# Fitting a minibinder to an arginine-lined site on a DNA repair protein

How can a small helical protein grip a surface that is part oily and part charged? This site on a bacterial methylated-DNA--protein-cysteine methyltransferase sets alanines, glycines and a phenylalanine among arginines and glutamates. A binder has to cover nonpolar surface while compensating any charged group it takes away from water.

Target sequence: MQLYRSTIPTPLGDMLALASDEGLCALEFTDPNRGQERLTRLNARLVRWFPPHQVVDRDTATIARTRDWLAAYFAGTAAEVGNLPLDMRGAPFEKRVWTALRTIPPGQTTSYGAIAQALGRTGASRAVGAANGANPIAIIVPCHRVIGSSGSLTGYGGGLDRKTWLIEHERRWRREPQASLF

Starting 73-residue minibinder: SAEERLRAVKASPEMKRVFRRLINRFGDSDSLFEEFQRVLMEQQGLSSDDAYDAYDHFFDVYNADERRRRGLN

Folding the sequences together gives this model.
Amino acid sequence: MQLYRSTIPTPLGDMLALASDEGLCALEFTDPNRGQERLTRLNARLVRWFPPHQVVDRDTATIARTRDWLAAYFAGTAAEVGNLPLDMRGAPFEKRVWTALRTIPPGQTTSYGAIAQALGRTGASRAVGAANGANPIAIIVPCHRVIGSSGSLTGYGGGLDRKTWLIEHERRWRREPQASLF
Amino acid sequence: SAEERLRAVKASPEMKRVFRRLINRFGDSDSLFEEFQRVLMEQQGLSSDDAYDAYDHFFDVYNADERRRRGLN
Repeated sequence: MQLYRSTIPTPLGDMLALASDEGLCALEFTDPNRGQERLTRLNARLVRWFPPHQVVDRDTATIARTRDWLAAYFAGTAAEVGNLPLDMRGAPFEKRVWTALRTIPPGQTTSYGAIAQALGRTGASRAVGAANGANPIAIIVPCHRVIGSSGSLTGYGGGLDRKTWLIEHERRWRREPQASLF
Repeated sequence: SAEERLRAVKASPEMKRVFRRLINRFGDSDSLFEEFQRVLMEQQGLSSDDAYDAYDHFFDVYNADERRRRGLN
């Protein structure tokens, strides 16, 4: 199969987007300081879930829609993912976690333990954390909205600086109500 | 059955030693999970979901062992 690759500049740095004919497969930050390990993991996931594949550098309708979604997101407007097809492949548990992430509204956060409980896996916060970290589609699938039970920012593949920025950006978008919840 | 296999893996002293070697090498990182998941699925025949369950189990065992070791000091 062919996977189409393009780079999307953002205020937080460049992101690498990959799409199949079915939809967006990956969206990852390419920061040289943190991007090497993330790119290695992305490549391993492509081999596992999209075999056999060829990567072609080409902008597509799906990638152009992703660019538009990101532009709206960073401009402070709610972008609706419903008109952006996603081709998210992974283990059944990973997909359950990623589906749960998509229910967290912008400007709100939850804990790894709360997700584990919601999935009927009370006490499985480490497994949820691993699946959260395996999220191939940054921002659109909001793994950055999951924090430690004490309210601490823990782990994020794009870096804690980006995680902090994304959470605060979304809180400013939803001004008074989100600010009062923290 | 898959349940019997998962139970046997969780009780395995060999898998406990594998986990400890990997955490010593990679730390608490995505690489630790990826390498341990590969061993669990390829060598122990676990499903991907059961590999996540086993990972959580062995991390709990590791943390409990570390608390006991520190408490003995």

All structures and outcomes here come from computation, not from measurement.

The starting binder meets the target mainly through helices 3 and 4. Each mutant is made from, and compared with, the best design so far.

## Arg38Glu

Q: Would the Arg38Glu mutant be expected to bind less well than the starting design?

A: No; far better binding is predicted, and the mutation is kept. Arg38, on binder helix 3, has no stable contact, whereas Glu38 just grazes target Arg48. So light a touch hardly explains the gain. Reversing the charge probably turns repulsion from this arginine-rich surface into attraction, which acts at a distance.

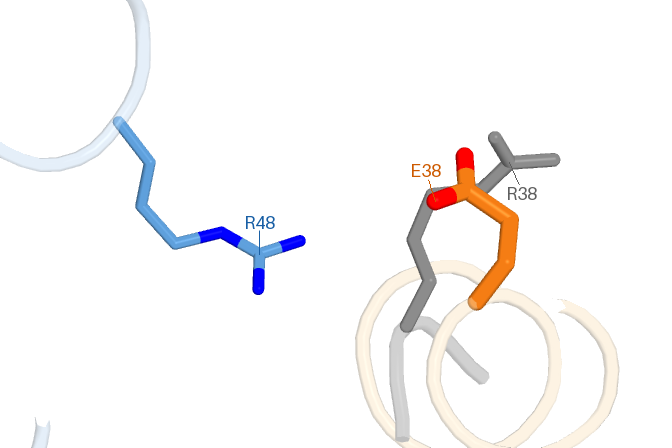
Arg38Glu is shown with target Arg48, the old side chain in gray, the new one in orange and the target residue in blue. Throughout, dashed lines are the polar contacts of just the one model drawn; a bond that most other predictions lack is treated as absent in the text.

## Tyr55Glu and Asn63Leu

Q: Good or bad for binding: Tyr55Glu with Asn63Leu?

A: Very bad, by prediction. On helix 4, Tyr55 lies against target Arg126 and Ala130, while Asn63 only brushes that arginine. The mutant cannot be placed reliably on the target. Losing the aromatic ring seems the likelier cause, although the two mutations are not separated here.

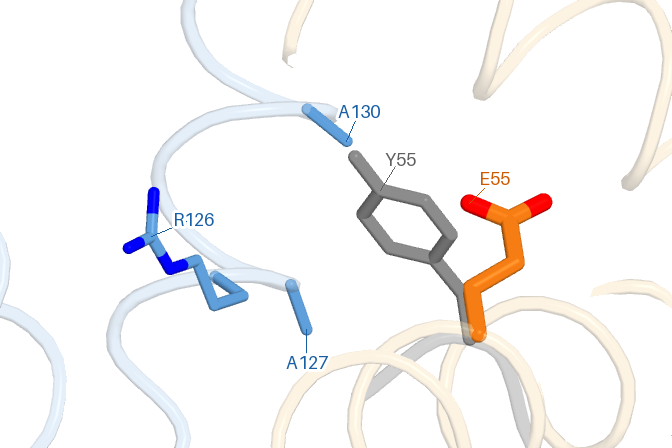
Tyr55Glu is overlaid on the earlier design's pose, with target Arg126, Ala127 and Ala130.

## Asp30Pro and Asp56Glu

Q: Is the effect of Asp30Pro with Asp56Glu on affinity positive, negative, or null?

A: Positive in the prediction, and both are carried forward. On helix 3, Asp30 skims target Arg41 and Gly133, whereas Pro30 rests against Arg41. On helix 4, Glu56 retains the aspartate's packing against target Ala124 and Ala127 and its hydrogen bonds to the Arg126 and Ala127 backbone, and the longer side chain also packs against Arg126. Either mutation could supply the gain.

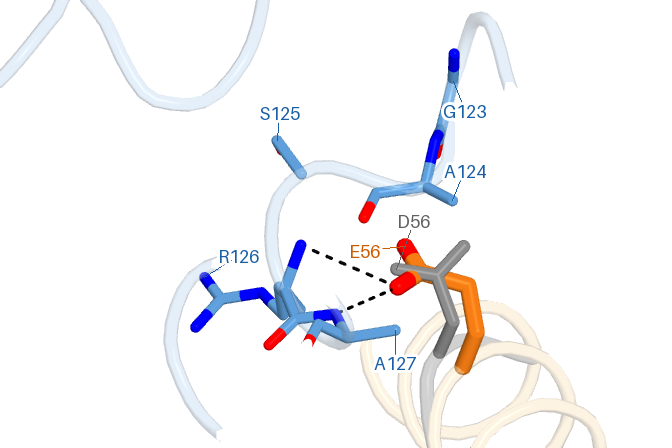
Asp56Glu is shown with target Ala124, Arg126 and Ala127.

## Tyr55Leu

Q: Would weaker binding be expected from Tyr55Leu than from the best design so far?

A: Yes, much weaker binding is predicted. Tyr55 leans on target Arg126, and with leucine no dependable binding arrangement emerges. Hydrophobicity alone is apparently insufficient: a flat aromatic ring can lie along an arginine in a way that branched leucine cannot.

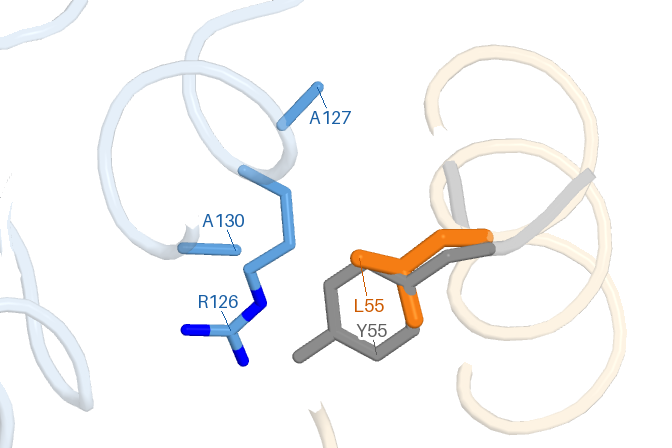
Tyr55Leu is shown with target Arg126, Ala127 and Ala130.

## Gln37Tyr and Ser48Leu

Q: Are Gln37Tyr and Ser48Leu together good or bad for binding?

A: Bad, as modelled. On helix 3, Gln37 hydrogen-bonds to target Arg48, but Tyr37 finds no lasting partner. On helix 4, Leu48 keeps the serine's contact with target Trp49 and adds Ala91. The extra packing may not repay the lost hydrogen bond, though neither mutation is tested alone.

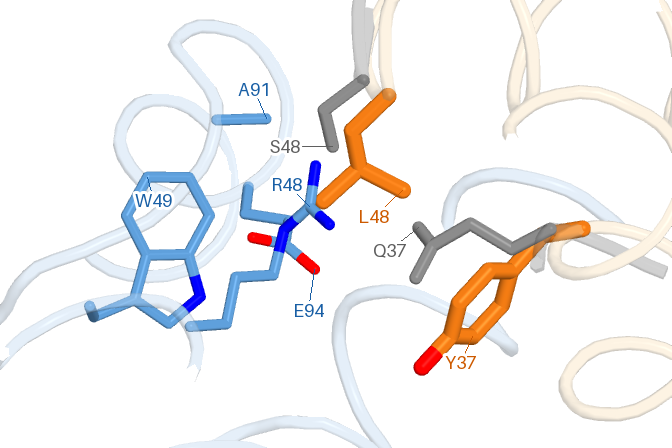
Ser48Leu and Gln37Tyr are shown with target Arg48, Trp49, Ala91 and Glu94.

## Pro30Asp and Tyr52His

Q: Do Pro30Asp and Tyr52His have a positive, negative, or null effect on affinity?

A: The predicted effect is strongly negative. Pro30 contacts target Arg41. Tyr52, on helix 4, covers target Phe93, Glu94, Ala127, Ala130 and Ala131 and hydrogen-bonds to Glu94. The mutant's placement is uncertain. Polar histidine may suit that largely nonpolar patch poorly, but losing the proline could also matter.

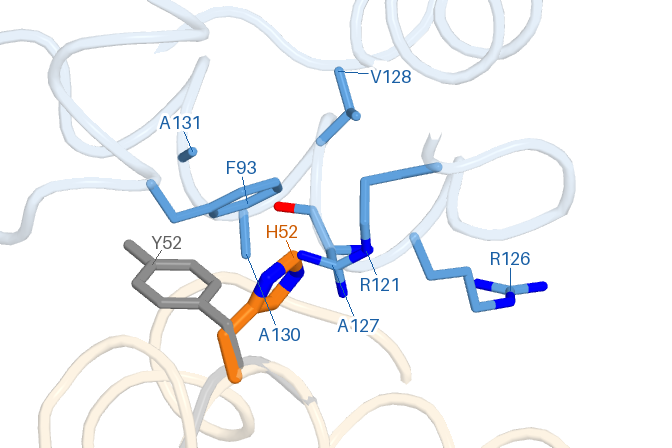
Tyr52His is overlaid on the earlier design's pose, with target Phe93, Ala127, Ala130 and Ala131.

## Asp49Val and Glu56Tyr

Q: Would one expect Asp49Val with Glu56Tyr to weaken binding?

A: Yes, far weaker binding is expected. Both helix 4 carboxylates hydrogen-bond to target backbone: Asp49 at Phe93, while packing against it and Pro92, and Glu56 at Arg126 and Ala127. The mutant yields no convincing complex. Removing two backbone anchors and two negative charges plausibly explains this, with each mutation's share unknown.

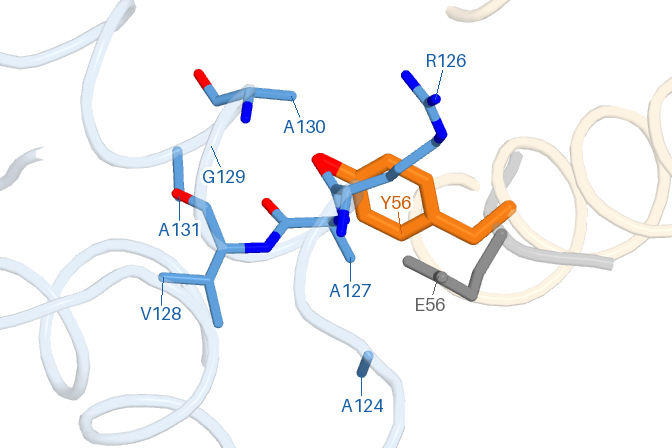
Glu56Tyr is overlaid on the earlier design's pose, with target Ala124, Arg126 and Ala127.

## Tyr52Val and Arg70Phe

Q: Good or bad for binding: Tyr52Val with Arg70Phe?

A: Very good, by prediction, and this becomes the best design so far. Val52 gives up the tyrosine's hydrogen bond to target Glu94 and sits against Phe93, Arg121 and Ala127. The binder shifts: Pro30 now meets target Gly133 and Ala134, and Phe33 reaches target Phe93. In exchange, Asp28 loses its salt bridge to target Arg126, Glu34 its packing against target Arg41, and Asp49 its contact with target Pro92.

The smaller, nonpolar valine may let the helices settle into a better fit. Position 70, further along helix 4, has no stable target contact before or after, but an indirect contribution cannot be excluded.

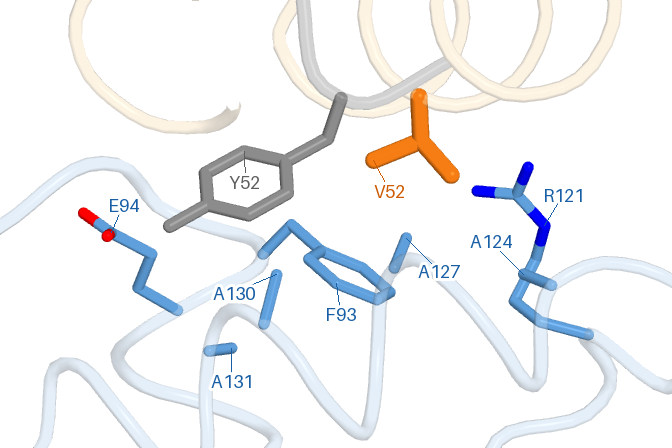
Tyr52Val is shown with target Phe93, Glu94, Arg121 and Ala127.

## Pro30Asp and Glu38Arg

Q: Is the effect of Pro30Asp with Glu38Arg on affinity positive, negative, or null?

A: Strongly negative, as computed. Position 30 moves from target Gly133 and Ala134 to Arg41, Ala130 and Gly133. Arg38 touches target Arg48 as the glutamate does, now pairing like charges. Phe33 also loses target Phe93, and Glu34 loses target Glu94 and Ala134. Repulsion and a disturbed helix 3 may both contribute.

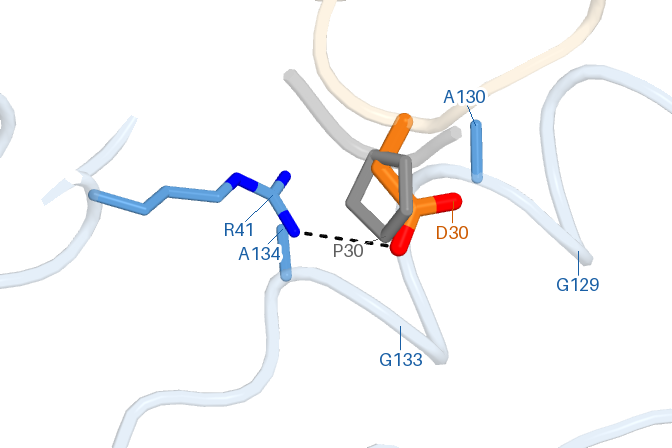
Pro30Asp is shown with target Arg41, Ala130, Gly133 and Ala134.

## Phe33Ile and Val52Thr

Q: Would the Phe33Ile, Val52Thr mutant be expected to bind less well than the best design so far?

A: Yes, much weaker binding is predicted. Phe33, on helix 3, covers target Phe93, Glu94, Ala127 and Ala130, sharing Phe93 and Ala127 with binder Val52. No trustworthy pose is found for the mutant. Removing a ring and introducing a hydroxyl probably spoils this nonpolar cluster, though either change might dominate.

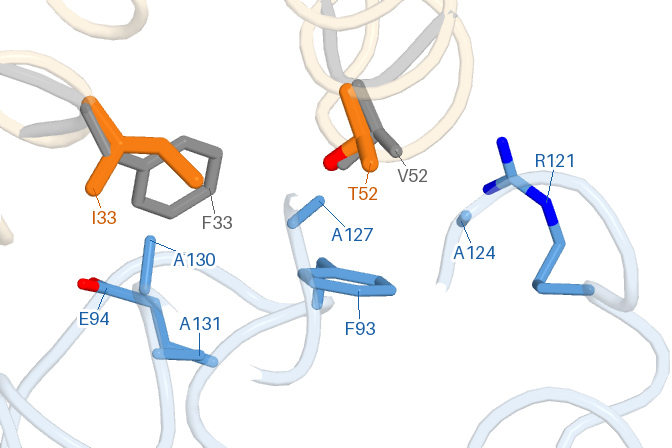
Phe33Ile and Val52Thr are overlaid on the earlier design's pose, with target Phe93, Arg121, Ala127 and Ala130.

## Gln37Asp and Asp60Val

Q: Is Gln37Asp with Asp60Val good or bad for binding?

A: It is predicted to be very bad. Gln37 lightly touches target Arg48, Ala91 and Glu94, while Asp60, on helix 4, forms a salt bridge with target Arg126. The mutant has no well-defined placement. Valine cannot make that bridge, and Asp37 may be repelled by target Glu94.

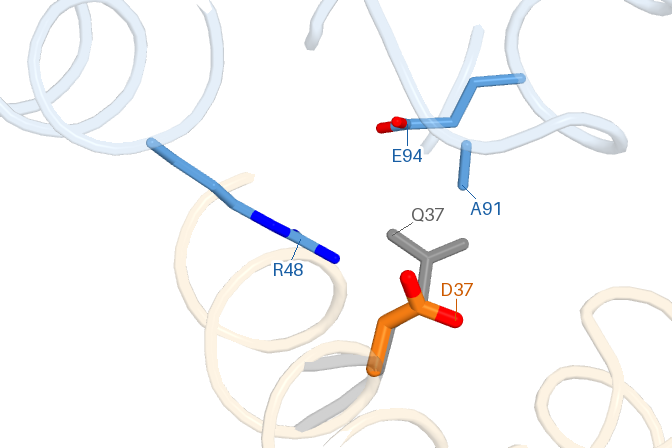
Gln37Asp is overlaid on the earlier design's pose, with target Arg48, Ala91 and Glu94.

## Glu56Tyr

Q: Is the effect of Glu56Tyr alone on affinity positive, negative, or null?

A: Strongly negative in the prediction. Glu56 now forms a salt bridge with target Arg126 as well as hydrogen bonds to the Arg126 and Ala127 backbone. With tyrosine, the complex cannot be modelled reliably. A bulky neutral ring presumably cannot replace a carboxylate that serves both backbone amides and a positive charge.

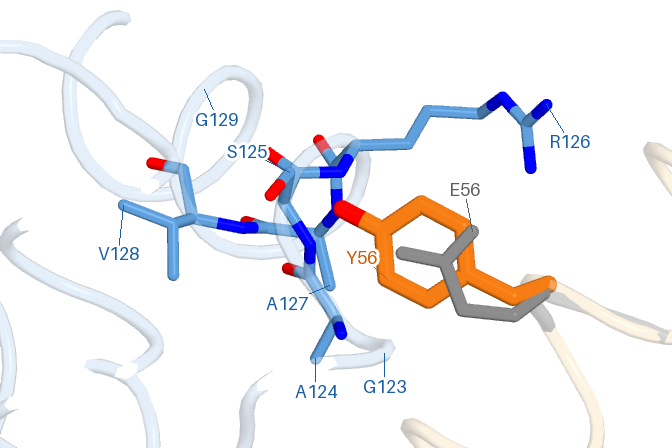
Glu56Tyr is overlaid on the earlier design's pose, with target Ala124, Ser125, Arg126 and Ala127.

## Glu38Lys and Asp53Tyr

Q: Would one expect poorer binding from Glu38Lys with Asp53Tyr?

A: Yes, weaker binding is expected. Lys38 stays against target Arg48 but brings a like charge. On helix 4, Asp53's salt bridge to target Arg121 gives way to a glancing tyrosine contact. Binder Glu42 gains a bridge to target Arg48, and Asp49 packs against target Arg121, apparently without making up for the two lost acids.

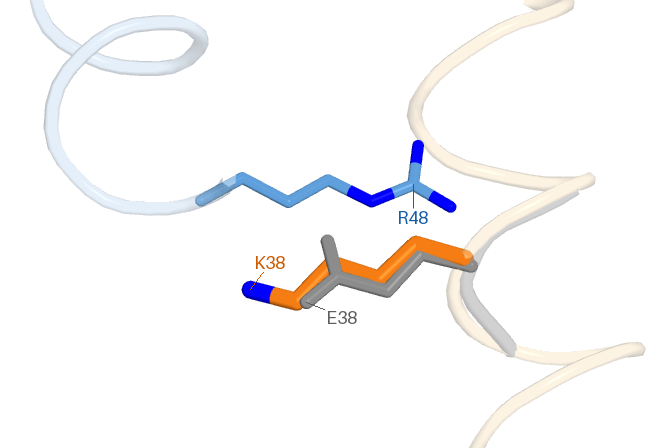
Glu38Lys is shown with target Arg48.

## Pro30Asp and Ser48Glu

Q: Good or bad for binding: Pro30Asp with Ser48Glu?

A: Very bad, as modelled. Pro30 rests on target Gly133 and Ala134, while Ser48 now touches target Pro92 and hydrogen-bonds to the Phe93 backbone. The mutant's pose is unresolved. Both close contacts may be poor places for a charge, which suggests that acids help only where the local chemistry suits them.

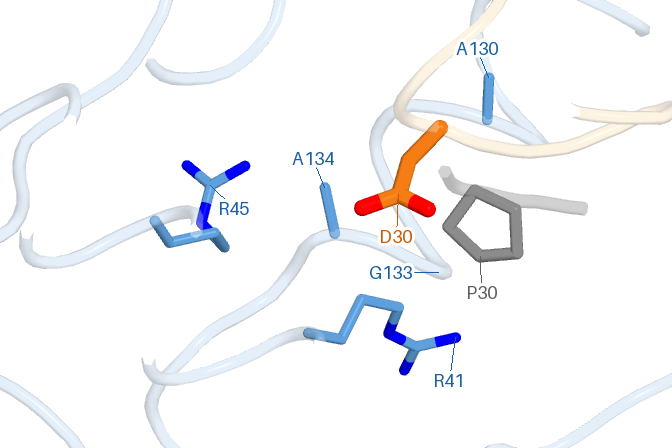
Pro30Asp is shown with target Arg41, Arg45, Gly133 and Ala134.

## Pro30Arg

Q: Does Pro30Arg have a positive, negative, or null effect on affinity?

A: Negative, by prediction. Arg30 keeps the contacts with target Gly133 and Ala134 and adds a hydrogen bond to the Gly133 backbone. Glu56 gains a backbone hydrogen bond to target Arg126, but Glu34 loses its packing against target Glu94 and Ala134. Proline's compact, rigid, uncharged ring may seat helix 3 better than extra hydrogen bonds do.

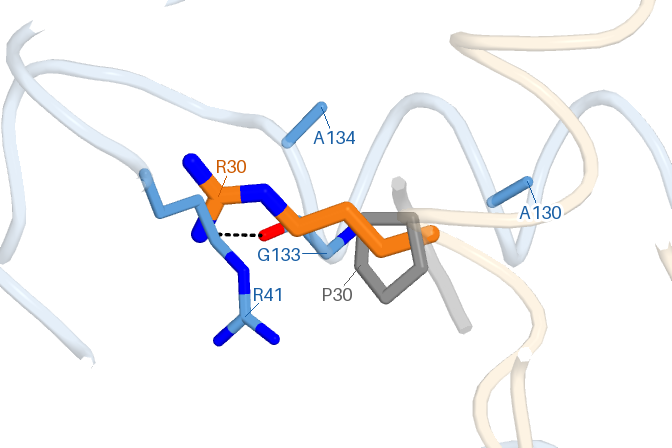
Pro30Arg is shown with target Arg41, Ala130, Gly133 and Ala134.

## Pro30His and Ser48Val

Q: Would Pro30His with Ser48Val be expected to weaken binding?

A: Yes, far weaker binding is predicted. His30 contacts target Ala130 and Ala134 instead of Gly133 and Ala134. Val48 packs against target Pro92 and Phe93 but lacks the serine's hydrogen bond. Binder Glu35 and Glu38 gain salt bridges to target Arg48, while Glu34 loses its bridge to target Arg45 and its contact with Ala134. Either mutation could drive this rearrangement.

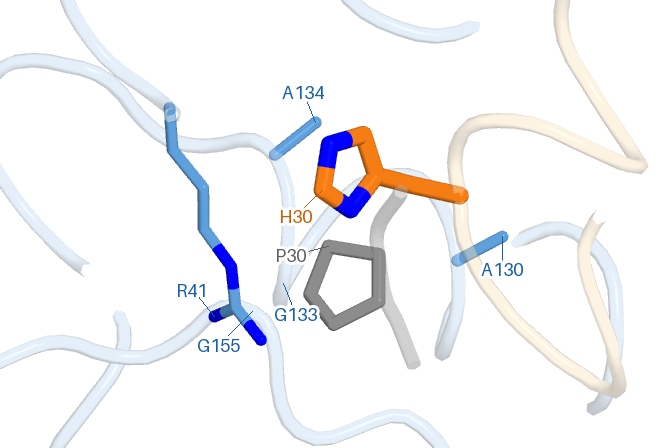
Pro30His is shown with target Arg41, Ala130, Gly133 and Ala134.

## Pro30Gln and Ser48Val

Q: Are Pro30Gln and Ser48Val together good or bad for binding?

A: Very bad, by prediction. Gln30 preserves the proline's contacts with target Gly133 and Ala134, while Val48 again lacks the hydrogen bond to target Phe93. The same bridges to target Arg48 appear, and lost packing includes Glu34 on target Ala134 and Met41 on target Ala91. Two large losses sharing Ser48Val point toward the serine hydroxyl, but both mutants also lack the proline.

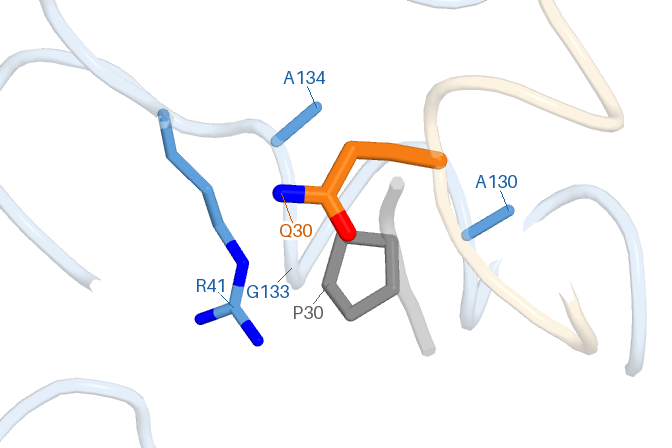
Pro30Gln is shown with target Arg41, Ala130, Gly133 and Ala134.

## What this target wants from a binder

The best design overall carries Asp30Pro, Arg38Glu, Tyr52Val, Asp56Glu and Arg70Phe. It is predicted to bind far better than the start, with a confidently modelled interface.

Its sequence: SAEERLRAVKASPEMKRVFRRLINRFGDSPSLFEEFQEVLMEQQGLSSDDAVDAYEHFFDVYNADERRRFGLN

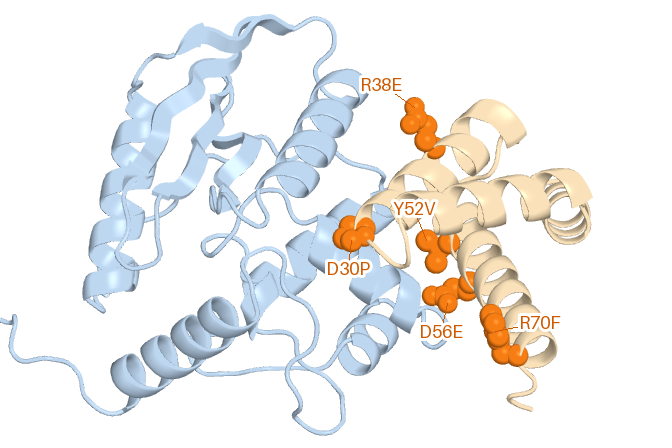
The whole final complex is shown with the target in pale blue, the binder in pale orange and the side chains that differ from the start as orange spheres.

The predictions favor a nonpolar center, with binder Phe33 and a compact Val52 sharing target Phe93 and Ala127. To either side, Pro30 fits against target Gly133 and Ala134, and a small Ser48 hydrogen-bonds to the target's Phe93 backbone.

They also favor surrounding target Arg126 with the binder's aromatic Tyr55 and Phe59 and acidic Glu56 and Asp60. Further acids meet the other arginines: Glu34 at target Arg45, Glu38 at target Arg48, Asp49 at target Arg96 and Arg121, and Asp53 at target Arg121.

The firmest preferences, each isolated by a single mutation, are Pro30 and Glu38 over arginine, Tyr55 over leucine, and Glu56 over tyrosine. The rest depend on paired mutations or modelled contacts. Overall, the predictions argue against facing the arginines with positive charge, trading paired carboxylates for hydrophobic groups, and putting bulk or charge at binder positions 30 and 48.